The target was a rhodanese domain-containing protein from Bacteroidota.

Target sequence: MSYENVNLKEATIIDVRTPGEFCMGCVDGSINIPLDQVPQKIEDFKNMKKPVVVCCASGGRSAQAVQFLEANGVQELYNGGRWNVVAMRMI

Starting minibinder sequence: SNISIEELLEAVQIILFILYEGYEDDEDAIKAIAKLMKDFGFSDIDDFFDFIYQELKKMKKKN

Backbone model:
Amino acid sequence: MSYENVNLKEATIIDVRTPGEFCMGCVDGSINIPLDQVPQKIEDFKNMKKPVVVCCASGGRSAQAVQFLEANGVQELYNGGRWNVVAMRMI
Amino acid sequence: SNISIEELLEAVQIILFILYEGYEDDEDAIKAIAKLMKDFGFSDIDDFFDFIYQELKKMKKKN
Repeated sequence: MSYENVNLKEATIIDVRTPGEFCMGCVDGSINIPLDQVPQKIEDFKNMKKPVVVCCASGGRSAQAVQFLEANGVQELYNGGRWNVVAMRMI
Repeated sequence: SNISIEELLEAVQIILFILYEGYEDDEDAIKAIAKLMKDFGFSDIDDFFDFIYQELKKMKKKN
């Protein structure tokens, strides 16, 4: 399934920005897992409700997180890109 | 700055269409975003998108 067909309102939304960035504004209901903590959370990603959409400020960090997690066996992951675009799509 | 509801909806439609359809590298799409940013007084695309999102939120809260 491609990202364009993901129902964002039923997805788990993960924001890999820093906690400071996350506190300044985020997708309602999203969970902050900063990029540097993602390697320690592989099992959490495997167990969270699917689909999982990963977002960040500009798309770079979320792409890195998705690539890493997919290489470690996490499925149904999608790069949502910029968090504020994800938020716009959910209104 | 104050924007009309029609200007806000047009900006949102353009932003979502470009990013949803994958036209980020399209020169005409880039120019359309740049024109919107200039009209709204923004030089940073992330600040612009955050502004548009916050204005959308205000509009939803009023309804």

All structures and binding outcomes described here were computational predictions, and none was measured.

## Design 1: L19F

With L19F, predicted affinity improved over the starting binder, which had no reliable pose. The new phenylalanine, on binder helix 1, rested against target V85, suggesting that a broad ring suited this hydrophobic spot. This design became the current lead.

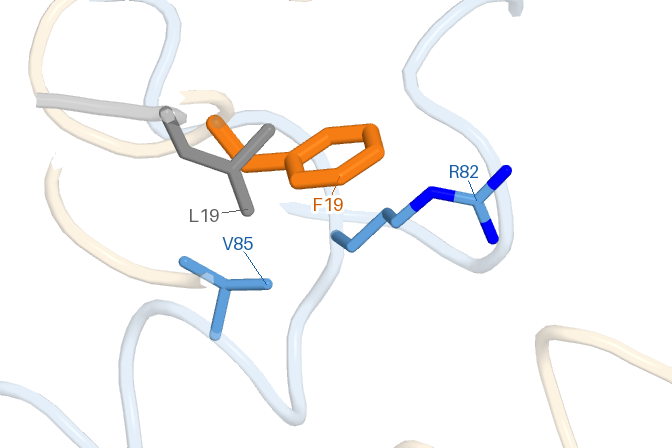
L19F beside target R82 and V85, with the old side chain gray, the new one orange and target residues blue. Throughout, dashed lines are the polar contacts of just the one model drawn; the text counts only contacts that most of the models share.

## Design 2: E21I/F49W

The takeaway for E21I/F49W was that predicted binding deteriorated sharply. In the lead, binder E21 had grazed target E4, while F49 on helix 3 lay against target R82, N84, V85 and M88. The variant could not be placed reliably, perhaps because tryptophan crowded that site, and was discarded.

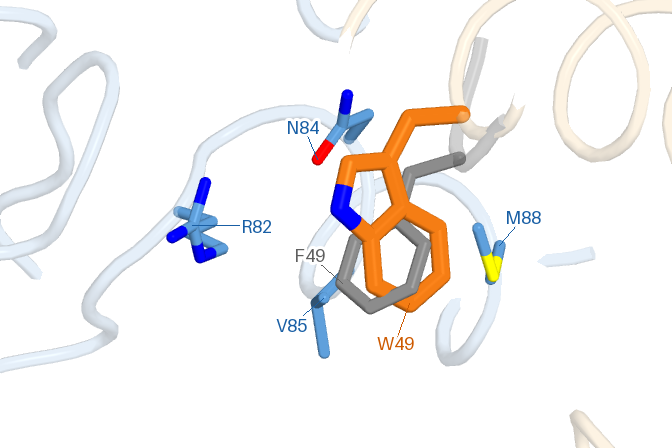
F49W overlaid on the earlier design's pose, with target R82, N84, V85 and M88.

## Design 3: F19A/E21L/D46P/I52Y

Relative to the current lead, F19A/E21L/D46P/I52Y was predicted to bind far worse, and no dependable pose emerged. The binder gave up the F19 ring on target V85 and the D46 carboxylate paired with target R82. Proline may also have disturbed helix 3, and tyrosine may have been too large where I52 had met target M88.

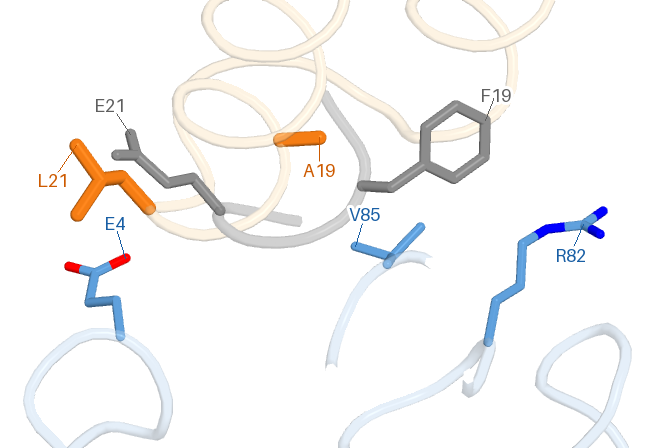
F19A/E21L overlaid on the earlier design's pose, with target E4, R82 and V85.

## Design 4: Y20G/L36Y/F49L/L56Y

As for Y20G/L36Y/F49L/L56Y, the binder was expected to hold the target much more loosely, and its placement was uncertain. Glycine removed a ring that had touched target Y3, E4, L8 and R89, a plausible cause. However, the binder's packing residues F49 and L56 changed too, as did L36, which had no steady contact.

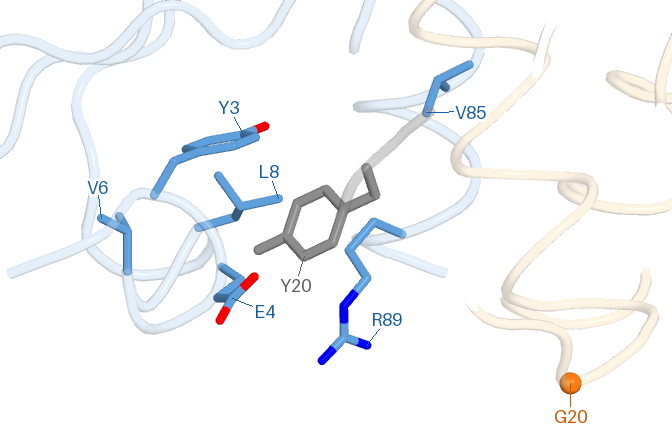
Y20G overlaid on the earlier design's pose, with target Y3, E4, V6, L8, V85 and R89.

## Design 5: I15L/F49R

I15L/F49R was evaluated against the current lead, and the prediction was strongly unfavorable. Both original side chains had leaned on target M88. No credible pose remained, possibly because arginine brought positive charge into a partly nonpolar site beside target R82. Design 1 remained the lead.

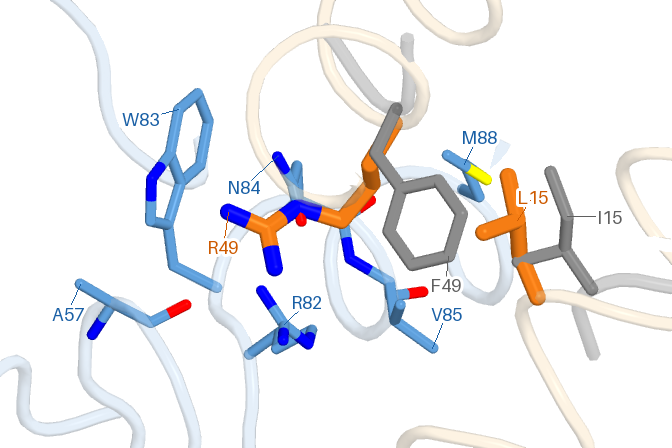
I15L/F49R overlaid on the earlier design's pose, with target A57, R82, W83, N84, V85 and M88.

## Design 6: F49L/D50T

F49L/D50T made predicted binding much stronger. The smaller leucine kept contact with target N84 and M88. Binder D50 had only brushed target W83 and N84, whereas threonine, offering both a methyl and a hydroxyl, packed against the first and hydrogen-bonded to the second.

Elsewhere, binder F19 reached target R82, Y20 hydrogen-bonded to the backbone of target E4, and K57 formed a salt bridge with target D28. The helices may have seated better, although neither replacement could be credited alone. Both were carried forward.

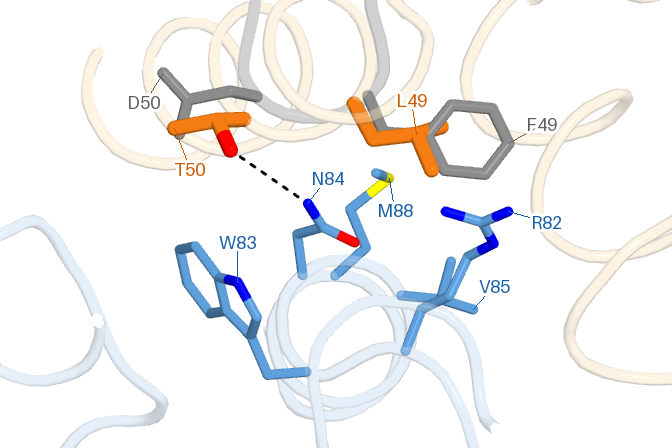
F49L/D50T with target R82, W83, N84, V85 and M88.

## Design 7: K31R

With K31R, predicted affinity stayed about level with the current lead. Neither side chain at this helix 2 position engaged the target steadily. The hydrogen bond from binder Y20 to target E4 disappeared without evident cost, and the replacement was not kept.

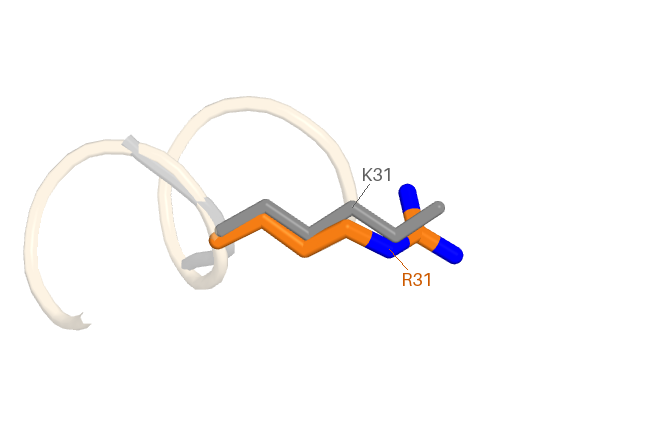
K31R, with no target residue near enough to be drawn.

## Design 8: F19Q

The verdict on F19Q was a steep decline in predicted binding. Glutamine still touched target V85 but lost target R82. This single replacement suggested that a flexible polar chain could not stand in for a flat hydrophobic ring, and binder F19 stayed.

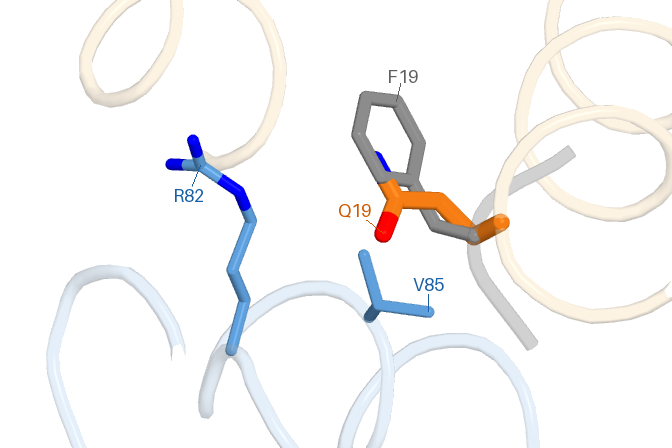
F19Q with target R82 and V85.

## Design 9: I15V/E21F/L56K/K57A

Compared with the current lead, I15V/E21F/L56K/K57A was expected to bind far worse and had no trustworthy pose. K57A removed the salt bridge to target D28, L56K put charge where leucine had met target I91, and I15V shortened a side chain resting on target M88. Any of these could have contributed.

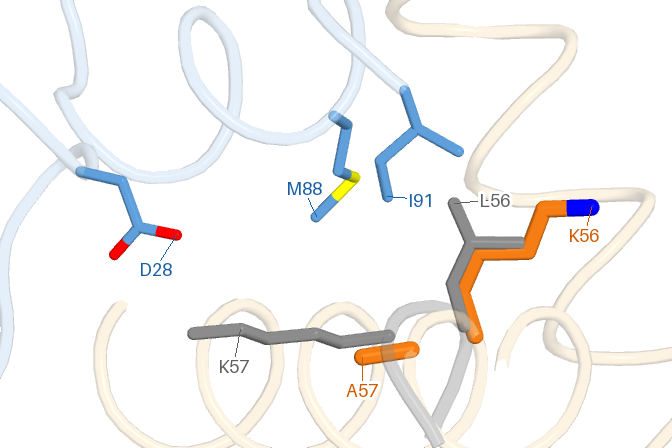
L56K/K57A with target D28, M88 and I91.

## Design 10: Q13E/I45L/K61A

In the case of Q13E/I45L/K61A, the binder was predicted to hold the target more tightly. Binder L45 lay against target R82 just as isoleucine had, and positions 13 and 61 had no steady contact before or after. The contacts did not explain the gain, but all three replacements entered the lead.

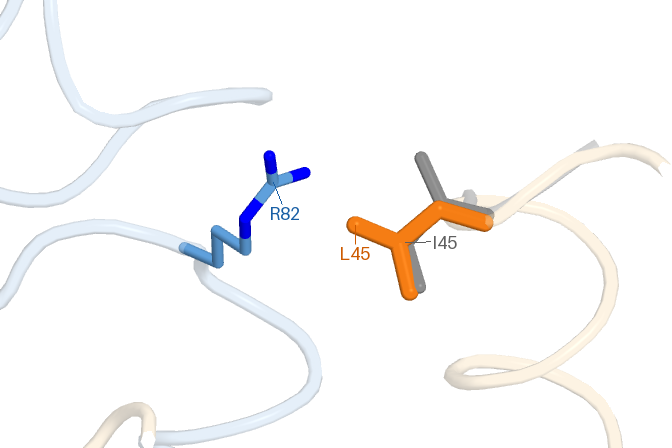
I45L with target R82.

## Design 11: L16M/Y20S/I52H/Y53F

When L16M/Y20S/I52H/Y53F was assessed, the computed effect was highly unfavorable, with no reliable pose. All four original residues had touched target M88 or R89. Serine probably sacrificed the broad reach of binder Y20, while histidine brought polarity beside target M88. The effects of the two milder replacements could not be separated out.

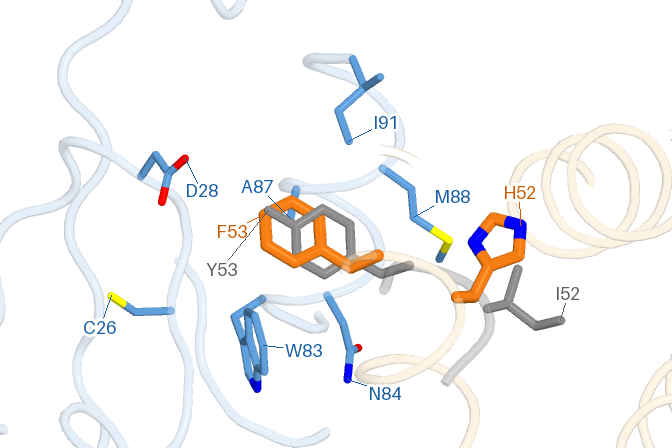
I52H/Y53F with target C26, D28, W83, N84, A87, M88 and I91.

## Design 12: I5K/F17Y/I52V/Q54K

I5K/F17Y/I52V/Q54K strengthened predicted binding. Valine preserved the nonpolar contact with target M88, and binder K54 newly skimmed target M24, while positions 5 and 17 still made no lasting contact. These small differences left the cause unclear. The design became the current lead.

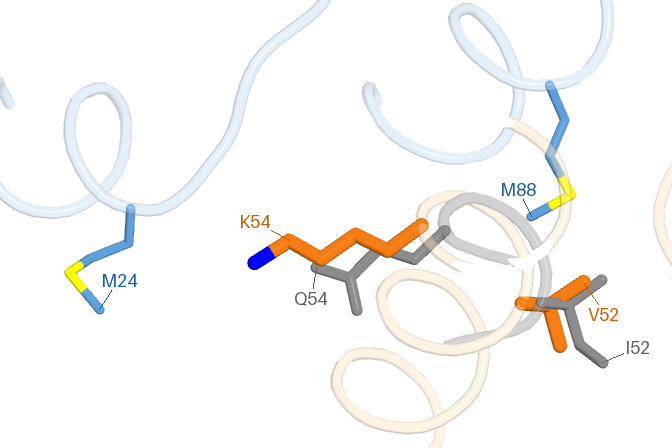
I52V/Q54K with target M24 and M88.

## Design 13: I30V/K62A

I30V/K62A roughly retained the predicted affinity of the current lead. Neither binder position, on helices 2 and 3 respectively, touched the target consistently before or after. The lead was unchanged.

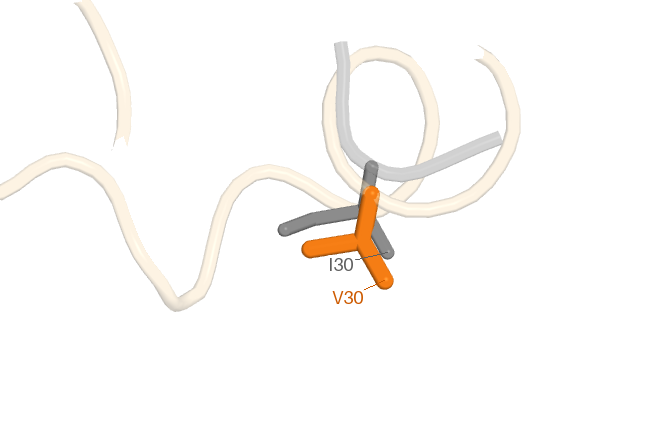
I30V, with no target residue near enough to be drawn.

## Design 14: I15W/L45F/L49M/K60H

The upshot of I15W/L45F/L49M/K60H was that modelled binding deteriorated. Binder position 15 traded target M88 for V85 and a hydrogen bond to N84, and M49 reached target M88, but F45 and H60 lost touch with the target.

Binder L16 and Y20 gained contacts, yet F19 left target V85, and the hydrogen bonds from Y20 to target E4 and T50 to target N84 vanished. The added bulk may have shifted the interface, and the design was dropped.

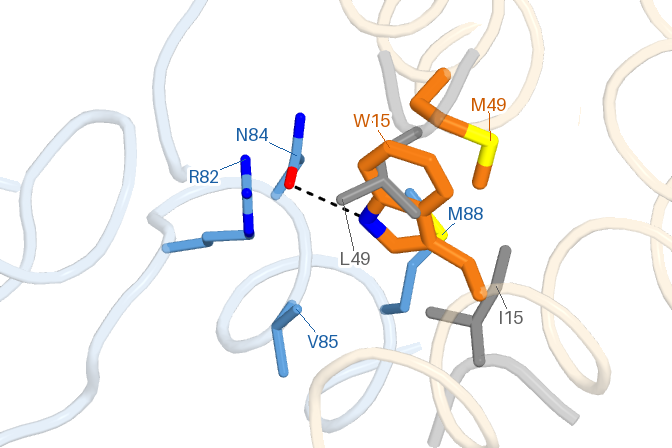
I15W/L49M with target R82, N84, V85 and M88.

## Design 15: F19Y/Y20A/E21S/L49M

Against the current lead, F19Y/Y20A/E21S/L49M was predicted to bind far worse. Binder A20 kept only target R89, losing Y3, E4 and the backbone hydrogen bond. Binder Y19 missed target R82, and L16 slipped off target R89. New links from binder M49 to target R82 and from K54 to the backbone of target M24 apparently did not compensate.

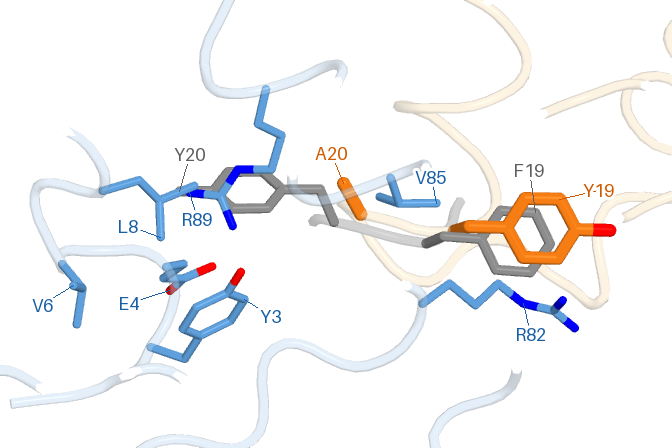
F19Y/Y20A with target Y3, E4, V6, L8, R82, V85 and R89.

## Design 16: L49T/V52I

With L49T/V52I, the binder was expected to hold the target more loosely. Position 49 still met target N84, and position 52 still met target M88, so the contacts offered no clear explanation. Threonine may have supplied too little nonpolar surface, or the return to isoleucine may have fitted less well.

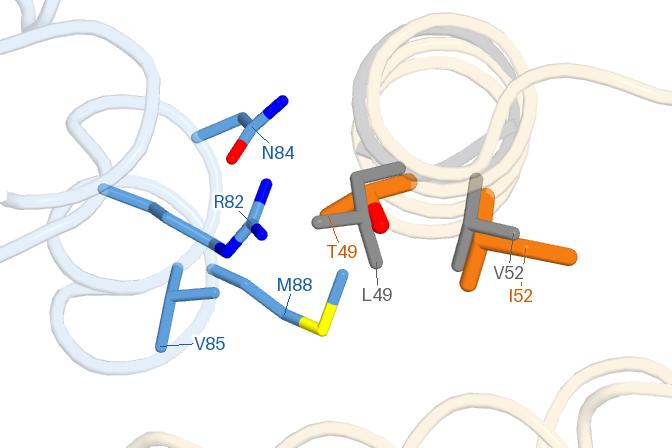
L49T/V52I with target R82, N84, V85 and M88.

## The resulting binder

Design 12 was the best overall, with a confidently modelled interface and far better predicted binding than the start. It carried I5K/Q13E/F17Y/L19F/I45L/F49L/D50T/I52V/Q54K/K61A.

Final sequence: SNISKEELLEAVEIILYIFYEGYEDDEDAIKAIAKLMKDFGFSDLDDFLTFVYKELKKMKAKN

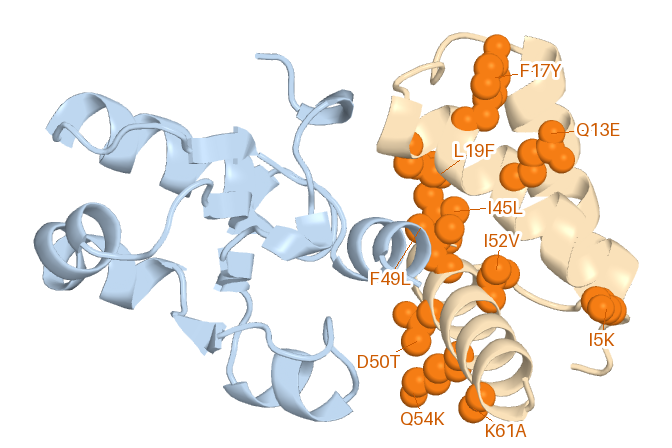
The whole final complex, with the target pale blue, the binder pale orange and side chains that differ from the start as orange spheres.

The predictions favored a binder whose helices 1 and 3 covered the target from R82 to I91. On helix 1, the clearest preference was phenylalanine at position 19, against target R82 and V85. Beside it, binder Y20 reached target Y3, E4 and R89, while the aliphatic I15 and L16 covered target M88.

On helix 3, where evidence came only from combined replacements, the favored binder paired leucine at 49 with threonine at 50, and both D46 and T50 hydrogen-bonded to target N84. Binder V52, Y53 and L56 supplied hydrophobic surface around target M88 and I91, and K57 offered a positive charge to target D28.

The predictions disfavored glutamine at binder position 19. They also went against combinations that shrank Y20, placed tryptophan at 15 or 49, or put polar or charged side chains at 49, 52 or 56.